User: How does a small helical protein grip a surface that mixes greasy side chains with charges and exposed backbone? That is the problem posed by transcription elongation factor GreA from an Anaerolineales bacterium, paired here with a 77-residue minibinder.

The target, possibly a single domain: MDKPSYVTEKGLADLKEKLTHLTEVKRPEVIEQMQNVKADGEWMDNTEFQLFEDELALIDGRIRELQLMLDNAQLIEPGNEANIVEIGETVVVRTEEGEIERYTIVGVAEADPSAGFISNESPLAQALLNHKIGEDVVVKAPAGELRFRIVAIT

The starting binder: SSLLQRVQKIYITEEPNSLDRKIKLLEFLKELYGKALKEESEKKILELIKEVLSGKVSEEEIFEKAAELAKEVEKEQ

Modelled complex:
Amino acid sequence: MDKPSYVTEKGLADLKEKLTHLTEVKRPEVIEQMQNVKADGEWMDNTEFQLFEDELALIDGRIRELQLMLDNAQLIEPGNEANIVEIGETVVVRTEEGEIERYTIVGVAEADPSAGFISNESPLAQALLNHKIGEDVVVKAPAGELRFRIVAIT
Amino acid sequence: SSLLQRVQKIYITEEPNSLDRKIKLLEFLKELYGKALKEESEKKILELIKEVLSGKVSEEEIFEKAAELAKEVEKEQ
């Protein structure tokens, strides 16, 4: 028996939307690319057809993961306000460049970084968890360290 | 923002070794390939795409290469 996936009601809806997007948008996109080997640029020739097949396999694997998470989903209530970064909270940070970014830390099943929902296991979330408003955090990245200041938690 | 910042963002906001991280990186590399102006850069990008799909190269090495390629393609612009 698989381990339960703890999600909020919003997280469950977002998980379903992600599955739909992969199934109805991304997967057909890759299939269309496979059928149309004459895409922009030379890397879309016959030798690249195998790369699209491999990409399709990745997408199908992700679809299966989401289906399992949905099958094992158990609803939980969202967390409350706090001065310390915890799972379920939205953290407002300032980048080194002065930009303001908002991230909501969620479990693996609810993650959608394009929408600002980062998994608690992502490098950024790991650096933010258990820190307080006003603290600077450092995140290792491929081209060096990135620094963020926690300016609000909601 | 720069192409490098996009690679960095994928890395820090996605779970290590997750399929979503790989899919996002592949989408970025396809875009990077379309922006590349030098044949040398195009070949390196294609090689990296193959490495991502093979799963035989560490994710850390893959992202380091992606960051370098992002810098190189940015300079071409």
């Amino acid at each position: 028996m698989d381990k339960p996936s703890y999600v909020t009601e919003k997280g469950l809806a977002d998980l379903k939307e992600k599955l739909t997007h992969l199934t109805e948008v991304k997967r057909p996109e890759v299939i269309e690319q496979m059928q149309n080997v004459k895409a922009d640029g030379e890397w879309m020739d016959n030798t690249e057809f195998q790369l699209f097949e491999d990409e399709l396999a990745l997408i199908d694997g992700r679809i299966r993961e989401l289906q399992l998470m949905l099958d094992n989903a158990q609803l939980i209530e969202p967390g409350n306000e706090a001065n310390i970064v915890e799972i379920g909270e939205t953290v407002v940070v300032r980048t080194e460049e002065g930009e303001i970014e908002r991230y909501t830390i969620v479990g693996v099943a609810e993650a959608d970084p394009s929408a600002g929902f980062i998994s608690n296991e992502s490098p950024l979330a790991q650096a933010l968890l258990n820190h307080k408003i006003g603290e600077d955090v450092v995140v290792k990245a491929p081209a060096g360290e990135l620094r963020f200041r926690i300016v609000a938690i909601t | 923002s720069s192409l490098l910042q996009r690679v960095q963002k994928i890395y820090i906001t996605e779970e290590p070794n997750s399929l979503d991280r790989k899919i996002k990186l592949l989408e970025f590399l396809k875009e990077l390939y379309g922006k590349a102006l030098k044949e040398e850069s195009e070949k390196k990008i294609l090689e990296l795409i193959k490495e991502v799909l093979s799963g035989k190269v560490s994710e850390e090495e893959i992202f380091e290469k992606a960051a370098e390629l992002a810098k190189e393609v940015e300079k071409e612009q």

Advisor: It has to cover nonpolar patches while giving buried polar groups a partner. All structures here are computed, and every verdict on binding comes from a prediction, not a measurement. At the start, the binder's first helix and following loop lie against the target around Leu124 and Pro142, while its second and third helices reach the region near Glu55. Each design is compared with the reference, meaning the best so far.

User: Binder Thr13, in the first helix, rests against target Pro113 and Ile118. What does Thr13Tyr do?

Advisor: The swap is predicted to be deleterious. No reliable pose emerges, so the new contacts are unknown. An aromatic ring may be too bulky for the space that threonine fills.

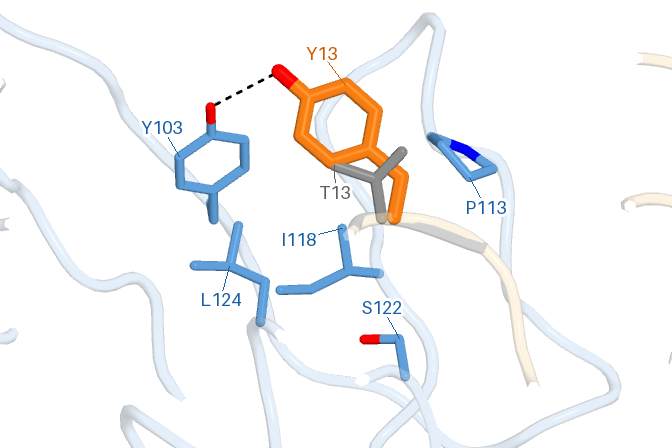
Thr13Tyr near target Tyr103, Pro113, Ile118 and Leu124, with the old side chain gray, the new one orange and target residues blue. Each close-up shows one of several predicted models, with close polar atoms joined by dashes; the discussion ignores those that don't recur across predictions.

User: In the same helix, Tyr11 covers target Ala141 and Pro142. How does Tyr11Ile fare?

Advisor: It is predicted to be deleterious, again without a trustworthy pose. Aromatic faces stack well on proline, and a branched isoleucine probably cannot supply that broad, flat surface.

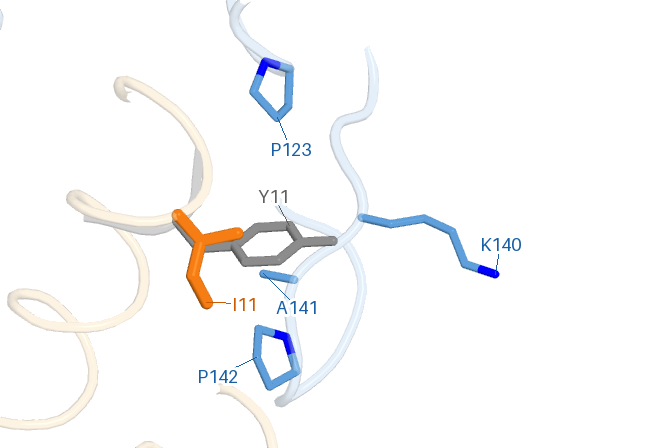
Tyr11Ile beside target Pro123, Ala141 and Pro142.

User: Leu46, in the binder's third helix, has no consistent target contact. What about Leu46Lys?

Advisor: That design is predicted to be neutral. The lysine forms a salt bridge with target Glu48, while binder Ile23 loses contact with target Ile59. Exposed charge pairs often add little, since water already satisfies both partners. The starting binder remains the reference.

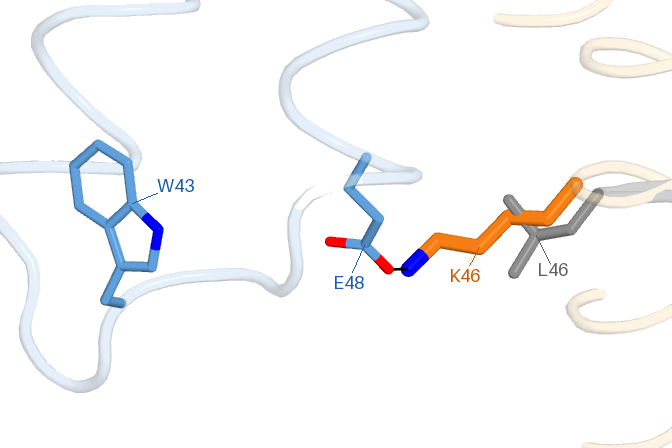
Leu46Lys with target Trp43 and Glu48.

User: Glu14, in the loop after the first helix, touches target Pro113. What happens with Glu14Tyr?

Advisor: This swap is predicted to be beneficial, and the design becomes the reference. Tyrosine keeps the Pro113 contact and adds a hydrogen bond to target Ser114, although binder Thr13 no longer touches Pro113. A ring is plausibly a better partner for proline than a charged glutamate is.

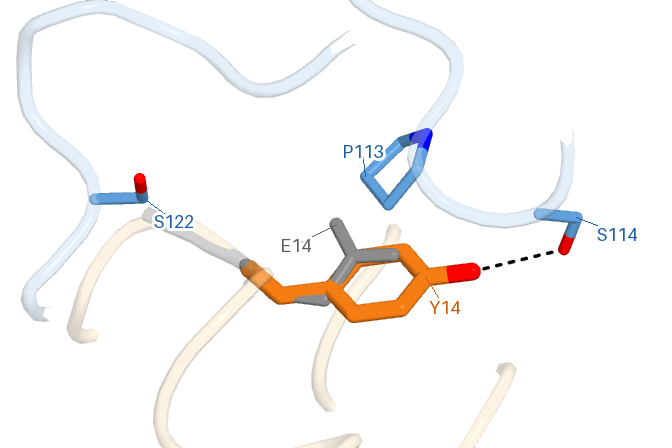
Glu14Tyr with target Pro113, Ser114 and Ser122.

User: Thr13 now sits against target Tyr103 and Ile118. How does Thr13Phe compare?

Advisor: It is predicted to be deleterious. Phenylalanine keeps those partners and also reaches target Pro113 and Leu124, but binder Tyr14 loses its hydrogen bond to Ser114 and binder Pro16 leaves target Pro123. Both aromatic replacements fare worse here, suggesting that bulk disturbs the neighboring loop.

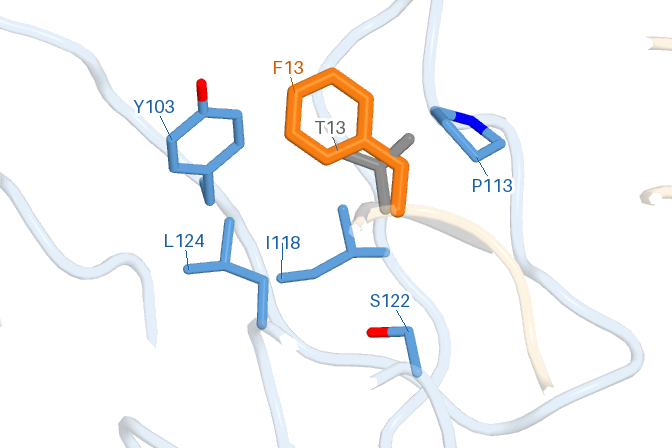
Thr13Phe among target Tyr103, Pro113, Ile118 and Leu124.

User: Ile12, in the first helix, nestles among target Leu124, Val139, Leu146 and Phe148, with a backbone-to-backbone hydrogen bond to Leu124. And Ile12Tyr?

Advisor: Tyrosine there is predicted to be deleterious. It keeps the backbone bond and adds a hydrogen bond to target Glu101, but loses Val139. Binder Gln8 also gives up its bond to the target's Ala143 backbone, while gaining contact with Leu146. This greasy pocket seems better shaped for a compact aliphatic side chain.

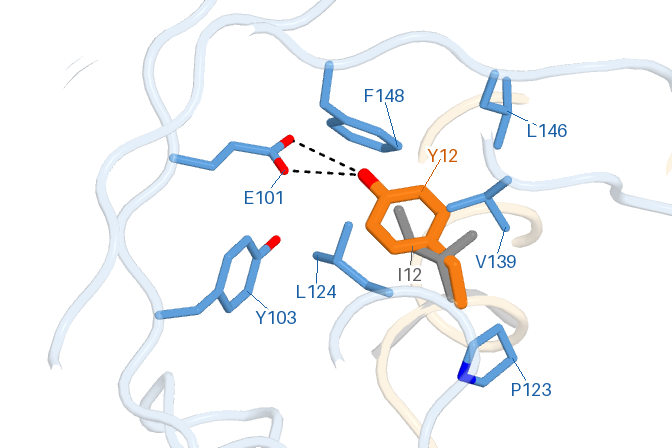
Ile12Tyr with target Glu101, Leu124, Val139, Leu146 and Phe148.

User: Phe63, in the binder's fourth helix, leans on target Pro142. Does Phe63Met change anything?

Advisor: The exchange is predicted to be neutral, so phenylalanine stays. Methionine meets the same proline, which suggests that a sizable nonpolar side chain is enough at this position.

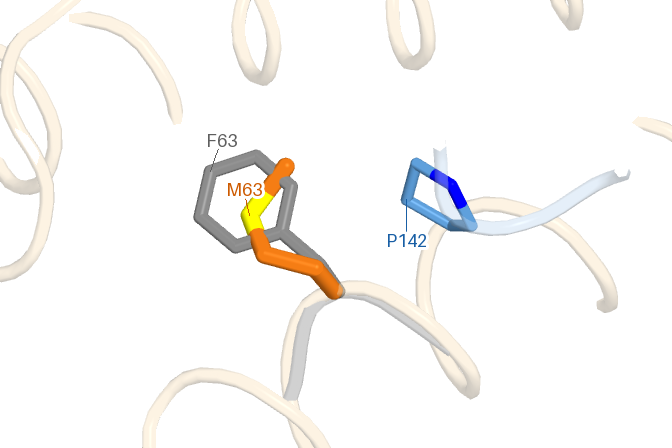
Phe63Met against target Pro142.

User: Back in the loop, Pro16 contacts target Pro123. What comes of Pro16Met?

Advisor: This one is predicted to be deleterious. Methionine finds no lasting target partner. Besides losing that contact, the loop may lose some of the rigidity that proline's ring gives its backbone.

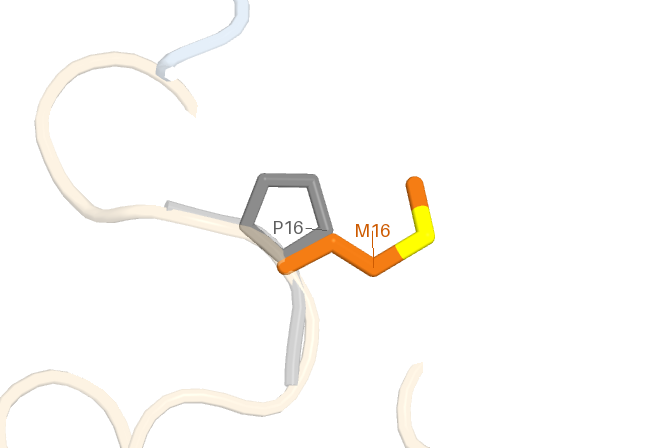
Pro16Met, with no target residue close enough to draw.

User: Lys71, in the fourth helix, only grazes target Ala143. What about Lys71Arg?

Advisor: Arginine is predicted to be neutral and is not carried forward. It brushes Ala143 just as lightly, as might be expected when one long, positive side chain replaces another at the rim.

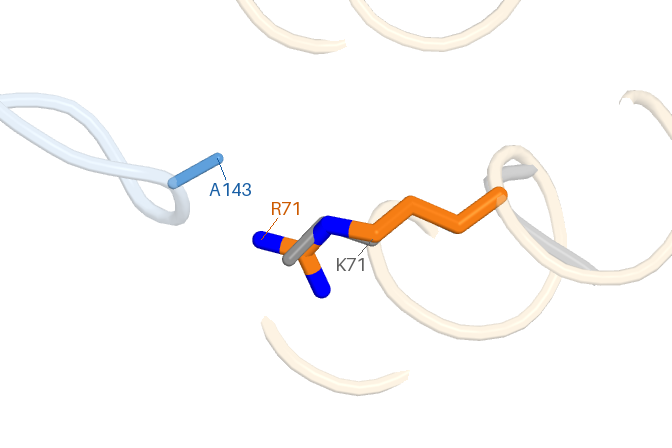
Lys71Arg near target Ala143.

User: Asp20, in the second helix, began with salt bridges to target Lys18 and Arg62, but has no stable target contact in the current reference. How does Asp20Ala do?

Advisor: It is predicted to be strongly beneficial, making this design the new reference. Alanine has no stable target contact either, and the binder shifts on the target. The contacts do not explain the gain. Alanine favors helices more than aspartate does, so an effect on the binder's own shape is one possibility.

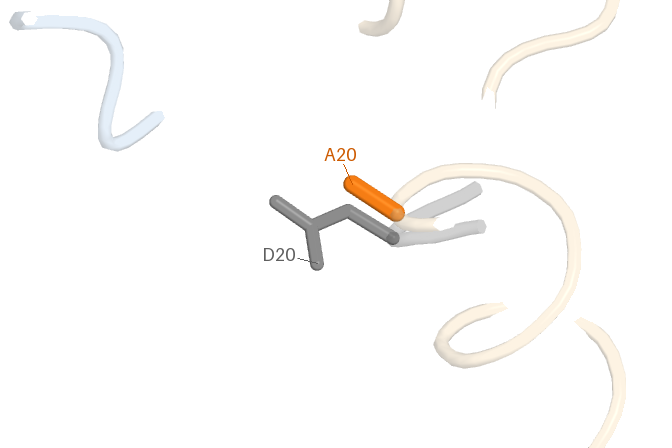
Asp20Ala, with no target residue in drawing range.

User: Loop residue Glu15 touches target Val108, Ser119 and Glu121, and hydrogen-bonds to Ser119. What does Glu15Pro bring?

Advisor: The result is predicted to be neutral, so glutamate stays. The pose moves, and proline keeps contact with Ser119 and Glu121 but loses Val108 and the hydrogen bond. Removing a negative charge near Glu121 may offset those losses.

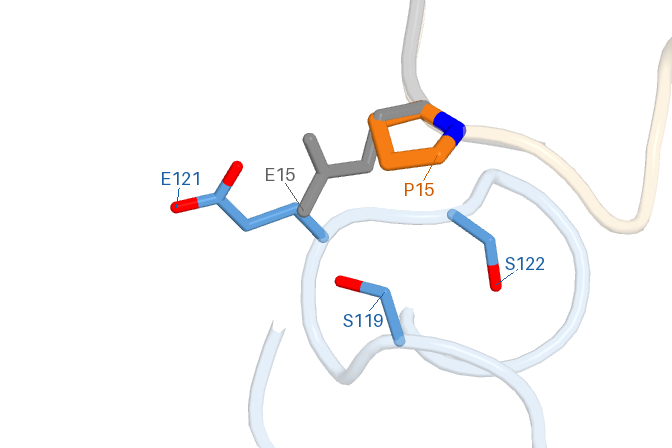
Glu15Pro beside target Ser119, Glu121 and Ser122.

User: Arg21, in the second helix, makes only glancing contact with target Pro123. And Arg21Ser?

Advisor: That swap is predicted to be strongly deleterious. Serine just skims target Pro113, and the binder repositions. Its Tyr14, Glu15 and Phe63 lose target Pro113, Glu121 and Pro142 respectively, although its Gln8, Tyr11 and Thr13 gain contacts. Arginine's own light touch hardly explains this; it may instead support the binding loop.

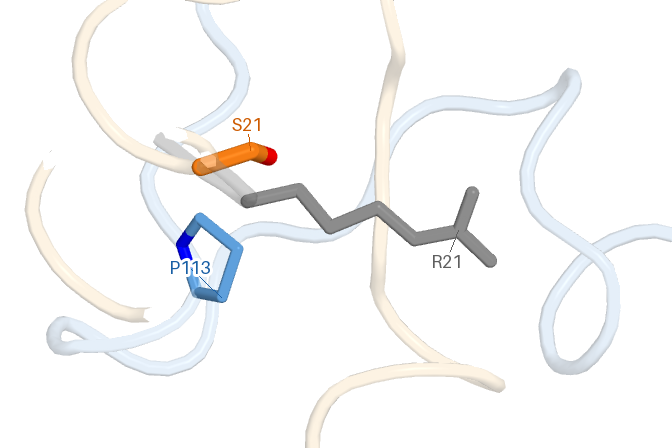
Arg21Ser near target Pro113.

User: Tyr14 now simply lies against target Pro113. How does Tyr14Pro turn out?

Advisor: Proline here is predicted to be strongly deleterious. In a shifted pose it contacts target Ser122 and Pro123 instead. Binder Glu15 leaves target Val108 and Glu121 for Pro113, ending up near the like charge of target Asp112. Proline probably redirects the loop as well as removing the aromatic face.

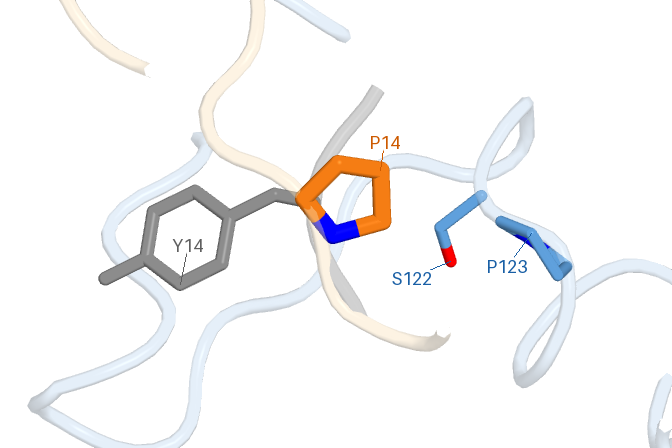
Tyr14Pro with target Ser122 and Pro123.

User: Glu51, in the binder's third helix, makes no regular contact with the target. What about Glu51Gln?

Advisor: Removing that charge is predicted to be neutral, and the reference stands. The pose shifts, but glutamine also lacks a regular partner, so the charge seems to matter little.

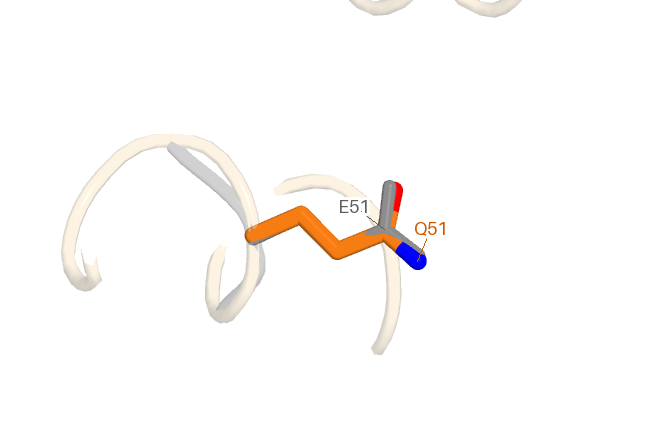
Glu51Gln, with no target residue near enough to show.

User: Tyr11 still covers target Ala141 and Pro142. What does Tyr11Glu do?

Advisor: It is predicted to be strongly deleterious. Glutamate keeps Pro142 but loses Ala141. As the binder moves, its Leu4 leaves target Ala143, while its Gln8 and Glu64 pick up target Leu146 and Pro142. Since both a greasy and a charged replacement do worse, the tyrosine ring itself probably matters.

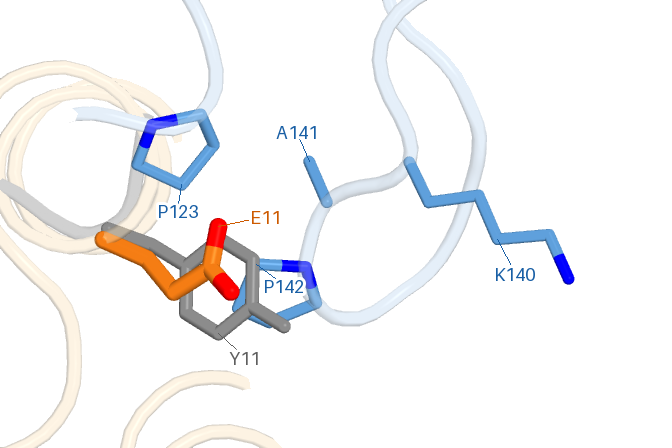
Tyr11Glu beside target Pro123, Lys140, Ala141 and Pro142.

User: Ser54, in the third helix, has no persistent target contact. How does Ser54Ala compare?

Advisor: This design is predicted to be beneficial and takes over as the reference. Alanine has no persistent contact either, but the pose changes. Binder Gln8 moves its hydrogen bond from the backbone of target Ala143 to that of Pro142 and gains Leu146. Binder Glu64 meets Pro142, while Leu4 and Gln8 stop pressing on Ala143. The benefit looks indirect, perhaps through a steadier helix.

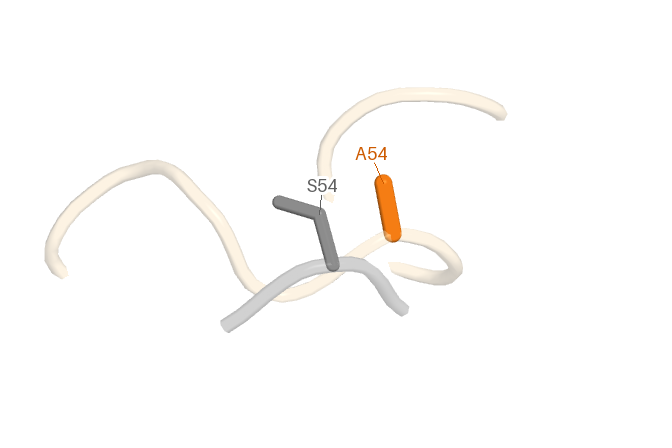
Ser54Ala, with no target residue close enough to appear.

User: Gln8, in the first helix, now touches target Ala141 and Leu146 and hydrogen-bonds to the Pro142 backbone. What happens with Gln8Tyr?

Advisor: The swap is predicted to be strongly deleterious. Tyrosine keeps those contacts and adds a hydrogen bond to the target's Ala143 backbone, but binder Glu64 loses its own bond to that backbone. The ring may crowd this target loop, though the contacts alone do not account for so large a drop.

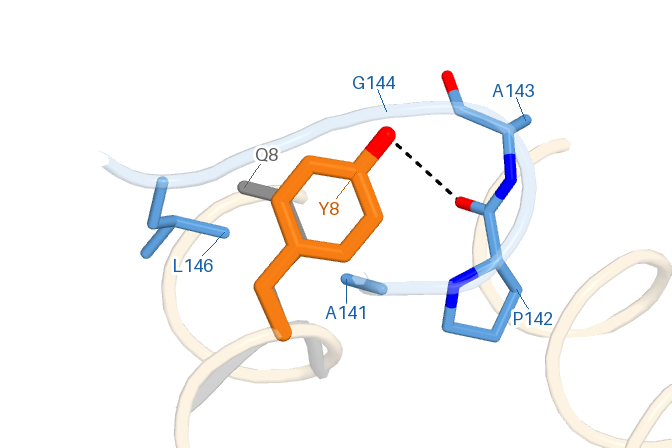
Gln8Tyr with target Ala141, Pro142, Ala143, Gly144 and Leu146.

User: Which design is best overall?

Advisor: The one carrying Glu14Tyr/Asp20Ala/Ser54Ala. It is predicted to bind far better than the start, with a confidently modelled interface formed by the first helix, its following loop and the fourth helix. The early contacts from the second and third helices are gone.

Its sequence: SSLLQRVQKIYITYEPNSLARKIKLLEFLKELYGKALKEESEKKILELIKEVLAGKVSEEEIFEKAAELAKEVEKEQ

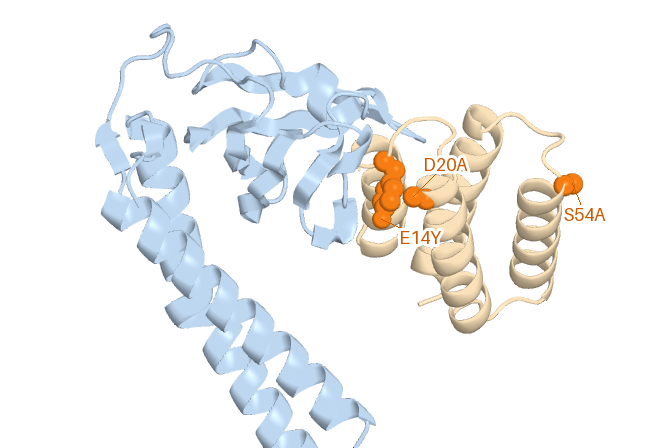
The final complex, with the target pale blue, the binder pale orange and side chains that differ from the start as orange spheres.

User: So what does this target want from a binder?

Advisor: The predictions favor a compact aliphatic anchor, binder Ile12, in the pocket of target Leu124, Val139, Leu146 and Phe148, with its backbone bonded to Leu124. Beside it, they favor small Thr13 against target Tyr103 and Ile118. Target prolines suit aromatic faces, with binder Tyr11 on Pro142 and Tyr14 on Pro113, while position 63 accepts phenylalanine or methionine.

Polar groups line the edges. Binder Gln8 and Glu64 bond to the backbone of the target's Pro142 and Ala143. Binder Gln5 and Lys9 pair with target Glu97 and Glu101, though neither was varied.

Away from the main contacts, the predictions favor keeping binder Pro16 and Arg21 and placing alanine at 20 and 54. They disfavor aromatic bulk at 8, 12 and 13, losing the ring at 11, and proline at 14, even when a replacement brings extra contacts.